# Reading a minibinder interface, edit by edit

The target is a DUF2283 domain-containing protein from Streptomyces, possibly a single domain of it. Its binding site spans several strands and nearby loops, where tryptophans lie among acidic and basic side chains.

Target sequence: MSMIKPIEVDWQQETGRLHIRYEHPDGRHTRTPAHRESVPARAVLDLDEDGRLLDADIKGLTPTVVRRLAPYSCSSVTENSGPGISLDADAAWLWLHLRKGPRDRQLRGDAHVLLDFRDGLLAEVTLTLHEARGRTAEMSG

Starting minibinder, 67 residues: NKEEKIKKLVKEFKKYYGKLEGKGIVIELEDILSEIKKYAKLNYEFESEEEQKDIALEAFKLYILSQ

Predicted complex (target, then binder):
Amino acid sequence: MSMIKPIEVDWQQETGRLHIRYEHPDGRHTRTPAHRESVPARAVLDLDEDGRLLDADIKGLTPTVVRRLAPYSCSSVTENSGPGISLDADAAWLWLHLRKGPRDRQLRGDAHVLLDFRDGLLAEVTLTLHEARGRTAEMSG
Amino acid sequence: NKEEKIKKLVKEFKKYYGKLEGKGIVIELEDILSEIKKYAKLNYEFESEEEQKDIALEAFKLYILSQ
């Protein structure tokens, strides 16, 4: 299985918006139209002390989305291969390993997730974490 | 050996969680198991998937008992 090529990651803390773009495995932009899944989910984001995103976990995925992510159910995630994608189909859990580093804090909450697939592979992820946009923080009674 | 791998995994998870707990962050049990599973995959990538899961489950048990 080919390893995931370099990624682009944009995390906007003020809006709780995450955008990830994975390059096509052969290094070319494909002209194949993307298939998009739009779903609610629960997200857990791990960050380092500089606010850079290390991991993103997307949980509570629908059966349809889990089926589309099937190529990642047996994937290996390694520190030497760079960013990785792993699906635990039974737990409906997608793990996006983005960079190595010491974890400093964790953000979590309900999210809306857009998953774009090209040639059967995950090409783009857009995630909006509701807690960062309008929910009362965990300190609220 | 397997016992050493389990203990190492628990130690690494406690270090991570201790930082979050110090900030008042509470992690649900399901999320604790998923986090330990991540560390098992990263630390023991050459082991079979079955062995990784077994190590993660044993580490999760040991972690819970130590609370």

Every structure here, like every gain or loss, is a computational estimate rather than a measurement. Each mutant is made from, and compared with, the current lead, meaning the best design so far. Edited residues always belong to the binder.

## 1. S34E

S34, in helix 2, hydrogen-bonds to target K59 and rests against target W93. How does glutamate fare here?

Result: The mutant underperforms in silico and has no reliable docked pose. Glutamate could pair with lysine, but is probably too large for this spot.

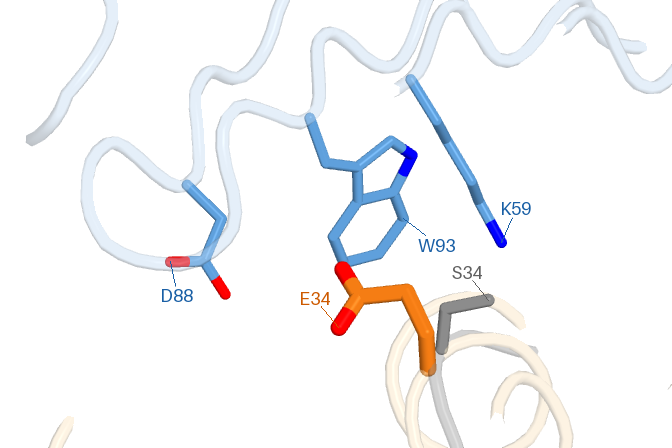
S34E overlaid on the earlier pose, with the old side chain gray, the new one orange and target K59, D88 and W93 blue. The close-ups each come from a single predicted structure, whose polar contacts are dashed; the text follows the consensus of the predictions, so the two can differ.

## 2. K41G+L42E

In helix 2, K41 lies against target W95, and L42 against target V77 and W95. What happens with glycine and glutamate in their places?

Result: The pair underperforms in silico, with no dependable placement on the target. Lost nonpolar packing is a plausible cause, though the two edits cannot be separated.

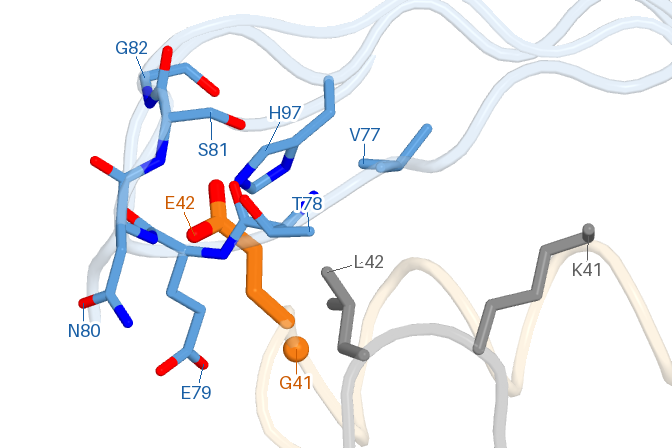
K41G+L42E overlaid on the earlier pose, near target V77, E79 and H97.

## 3. V10L+Q52H

Neither V10 in helix 1 nor Q52 in helix 3 keeps steady contact with the target. What does changing both do?

Result: In silico, this mutant far outperforms the starting design and becomes the current lead. Neither new residue engages the target steadily. Elsewhere, binder I25 now meets target D104, and binder E28 replaces binder D31 in a salt bridge to target R108. One or both edits may act indirectly, by adjusting how the helices sit.

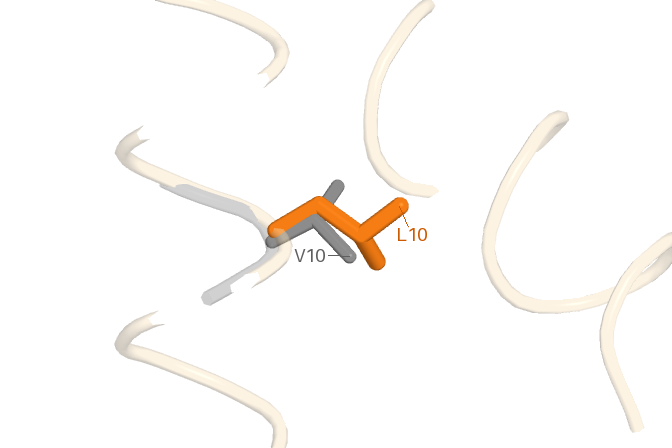
V10L, with the old binder overlaid on the new pose and no target residue close enough to draw.

## 4. E45K

E45 sits in a loop and has no lasting target contact. What follows from reversing its charge?

Result: The edit outperforms the current lead in silico and is carried forward. K45 only grazes target E79, so the benefit may come from a better charge match with that loop.

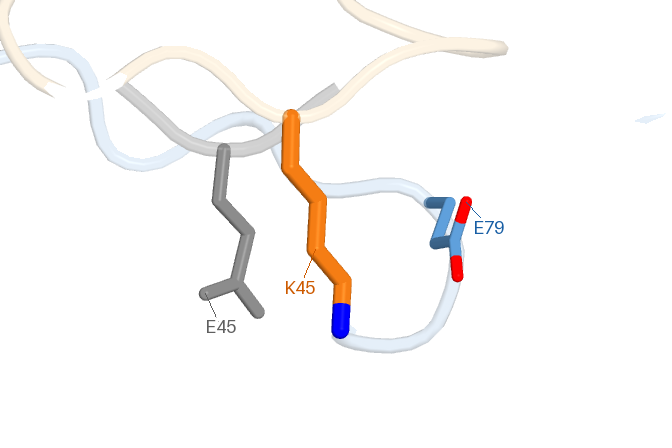
E45K beside target E79.

## 5. S34E+E35Y

S34 touches target K59 and W93. Its helix neighbor E35 forms a salt bridge with target R103, but lies near the target's like-charged D46 and D57. How do glutamate at 34 and tyrosine at 35 compare?

Result: They underperform by a wide margin in silico, and the pose becomes uncertain. S34E was already unfavorable alone, and losing the salt bridge may add to the cost.

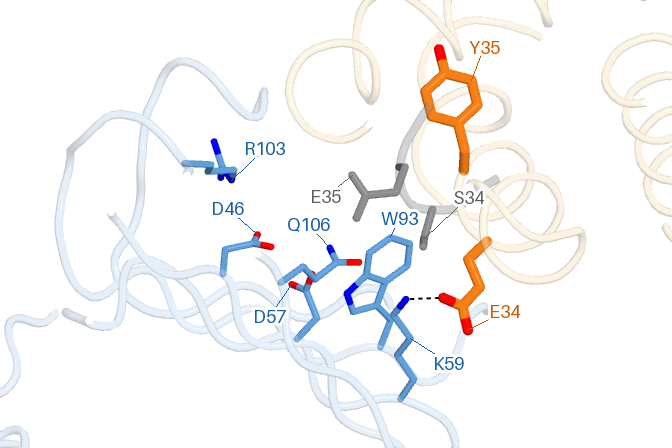
S34E+E35Y among target D46, D57, K59, W93 and R103.

## 6. E28P

Loop residue E28 lies against target R108 and forms a salt bridge with it. What does proline do here?

Result: Proline outperforms glutamate in silico and joins the current lead. P28 still touches R108, and binder D31 regains its salt bridge to that arginine. Binder I25, V26 and E30 lose their contacts with target D104, R108 and R42, respectively. Proline may stiffen the loop while leaving R108 free to pair with D31.

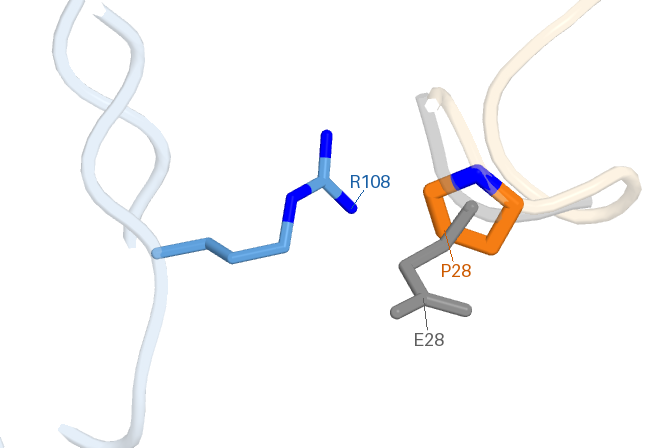
E28P beside target R108.

## 7. E35F+L42A

E35 pairs with target R103, while L42 now rests on target W95 and H97. What comes of placing phenylalanine at 35 and alanine at 42?

Result: The mutant underperforms heavily in silico. F35 merely brushes target W93, as A42 does target V77 and E79. Binder K41 gains a hydrogen bond to the backbone of target S75, but binder S34 loses its bond to target K59, and binder K37 leaves target W93. Helix 2 seems less well seated.

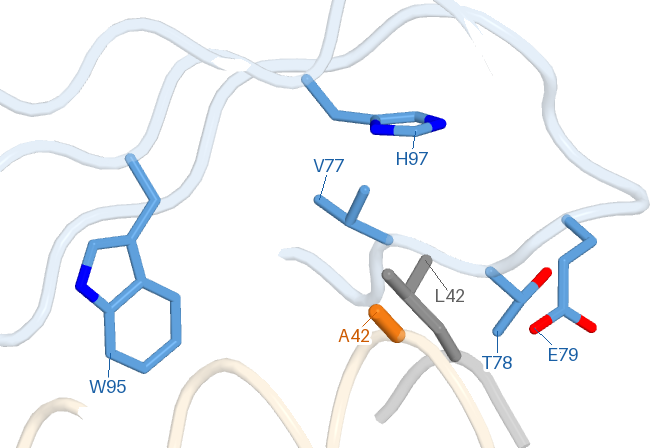
L42A near target V77, E79, W95 and H97.

## 8. K41L

K41 lies across target V77 and W95. How does leucine fare against these nonpolar partners?

Result: Leucine greatly underperforms lysine in silico, keeping W95 but losing V77. Lysine's longer reach may matter, as may its positive charge near an acidic surface.

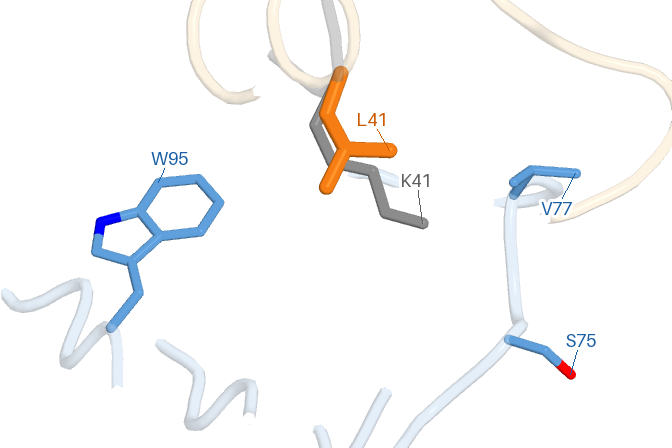
K41L with target S75, V77 and W95.

## 9. G24N+I27V

In the loop before helix 2, G24 lightly touches target R135, and I27 skims target Q106 and R108. What is the effect of asparagine and valine here?

Result: Together they underperform in silico. N24 has no steady partner, V27 keeps the same faint contacts, and binder K41 gains a hydrogen bond to target S86. These contacts do not explain the decline.

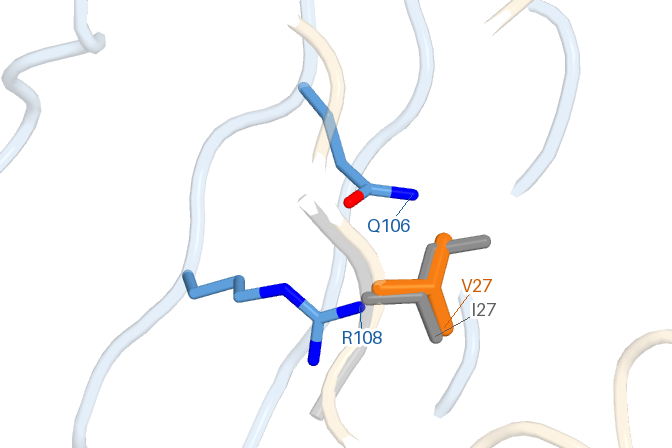
I27V near target Q106 and R108.

## 10. D31V+E49L

D31 in helix 2 forms salt bridges with target K59 and R108, while E49 in helix 3 just reaches target S75. What if both become nonpolar?

Result: In silico the mutant underperforms severely, and no reliable pose emerges. Removing the D31 salt bridges is the likelier cause, although E49L may contribute.

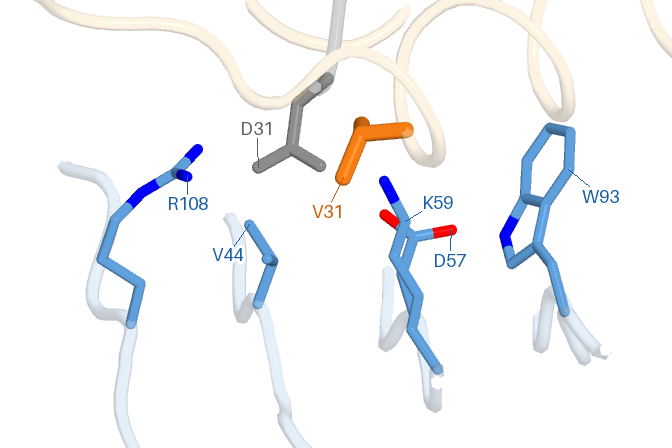
D31V overlaid on the earlier pose, near target V44, K59 and R108.

## 11. E35K

E35 pairs with target R103 while lying close to target D46 and D57. How does a positive charge fare in this mixed setting?

Result: Lysine underperforms by a large margin in silico, leaving the binder's placement uncertain. The pairing with R103 apparently matters more than repulsion from the aspartates.

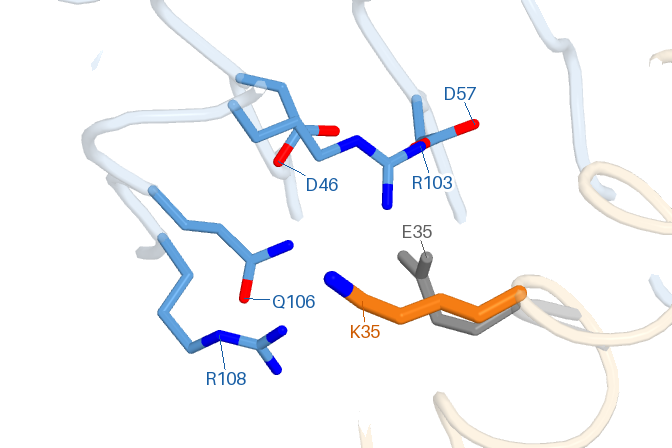
E35K overlaid on the earlier pose, near target D46, D57 and R103.

## 12. L42E

L42 sits against the rings of target W95 and H97. What does glutamate do here as the only edit?

Result: It strongly underperforms in silico. E42 still touches both rings, and binder K45 gains contact with target T78, but the new carboxylate lies near target D55. Repulsion and the cost of partly burying a charge are likely reasons.

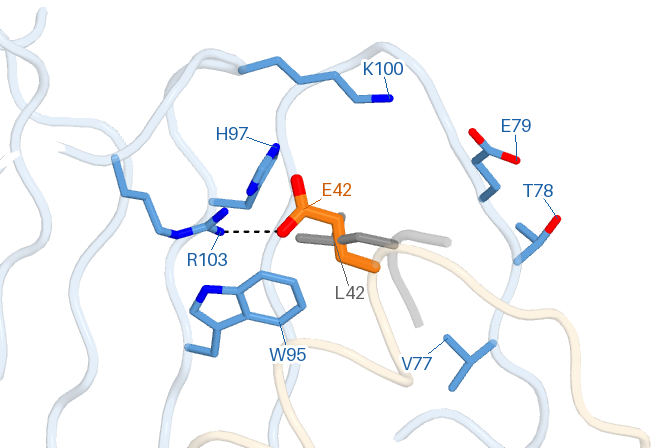
L42E with target T78, W95 and H97.

## 13. N43Q

N43, in helix 2, makes only glancing contact with target E79. What does a longer amide change?

Result: Glutamine underperforms in silico. Its contact with E79 stays faint, while binder E35 loses its salt bridge to target R103, which may account for the drop.

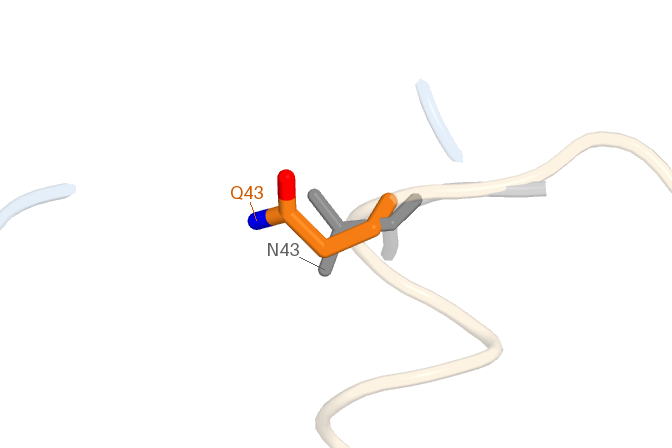
N43Q, with no target residue close enough to draw.

## 14. E21K

E21, in helix 1, has no steady partner on the target. How does a charge reversal play out here?

Result: This reversal underperforms in silico, and K21 likewise finds no partner. Binder I25 gains contact with target D104, while binder K41 trades target V77 for a hydrogen bond to target S86. These scattered shifts offer no clear explanation.

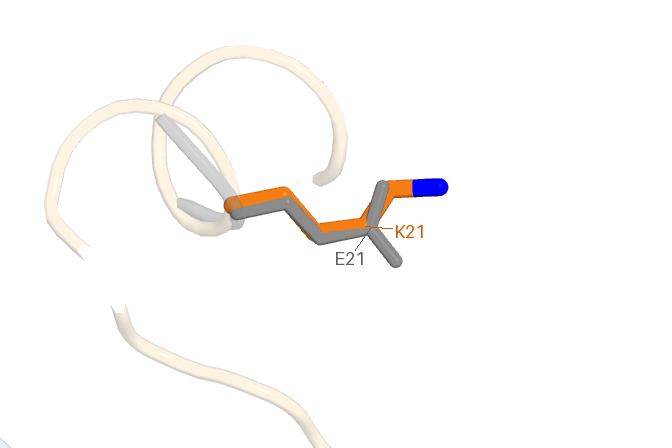
E21K, with no target residue near enough to show.

## 15. S34E+E35R

S34 hydrogen-bonds to target K59 beside target W93, and E35 pairs with target R103. What if the acid moves to 34 and arginine takes 35?

Result: The combination underperforms sharply in silico, without a trustworthy pose. Crowding at 34 and a positive charge facing R103 would fit the earlier single edits.

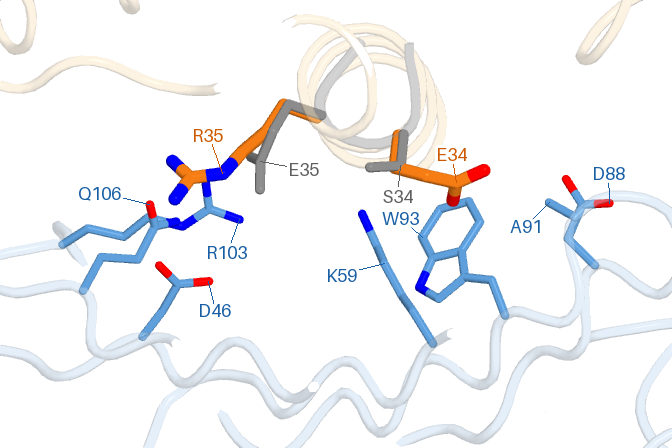
S34E+E35R overlaid on the earlier pose, near target D46, K59, W93 and R103.

## 16. G24H+L42S

Loop residue G24 grazes target R135, and L42 leans on target W95 and H97. How do histidine at 24 and serine at 42 fare?

Result: This mutant far underperforms the current lead in silico. H24 makes no lasting contact, and S42 scarcely reaches W95. Lost packing at 42 probably contributes, though replacing the loop glycine could also matter.

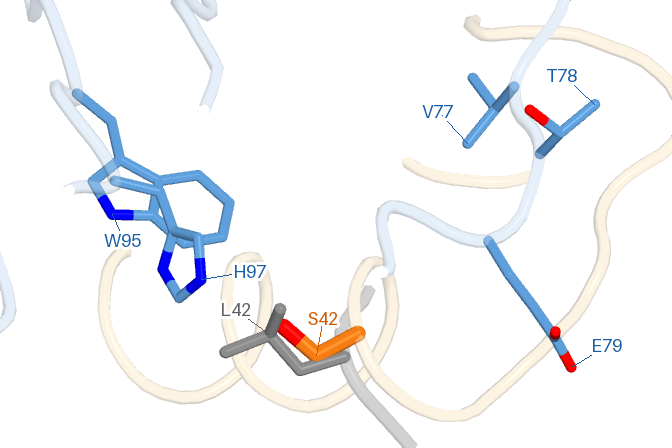
L42S near target V77, W95 and H97.

## What this target wants from a binder

The best design carries V10L+E28P+E45K+Q52H. It far outperforms the start in silico, and its interface is predicted with confidence.

Final sequence: NKEEKIKKLLKEFKKYYGKLEGKGIVIPLEDILSEIKKYAKLNYKFESEEEHKDIALEAFKLYILSQ

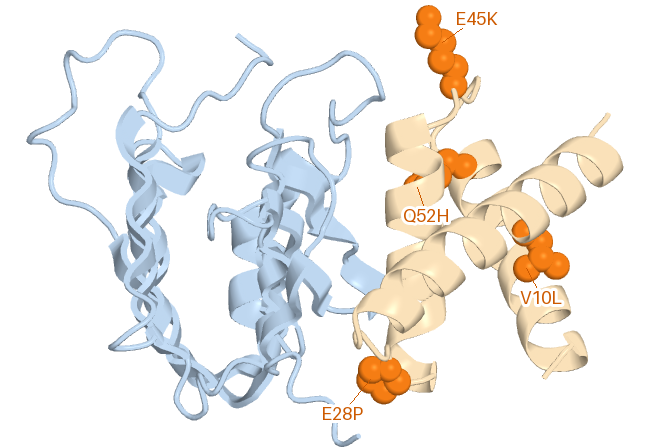
The final complex, with the target pale blue, the binder pale orange and side chains that differ from the start as orange spheres.

Binder helix 2 carries the modelled interface. The predictions favor acids at 31, facing target K59 and R108, and at 35, facing target R103, with a small hydrogen-bonding residue at 34. They also favor lysine at 41 and leucine at 42, both against target W95. Binder K37 pairs with target D88, and binder K38 with target D46, D55 and D57, though neither lysine was varied.

Outside that helix, binder Y16, L20 and K23, also unvaried, meet target R103, and binder I25 rests on target R105, Q106 and R135. The predictions favor proline at 28 against target R108, lysine at 45 near target E79, and V10L+Q52H as a pair away from the contact surface.

They disfavor glutamate at 34, a positive charge at 35, leucine at 41 and an acid at 42. Less certainly, because those edits came in pairs, they also argue against a nonpolar residue at 31, an aromatic one at 35 and a small one at 42.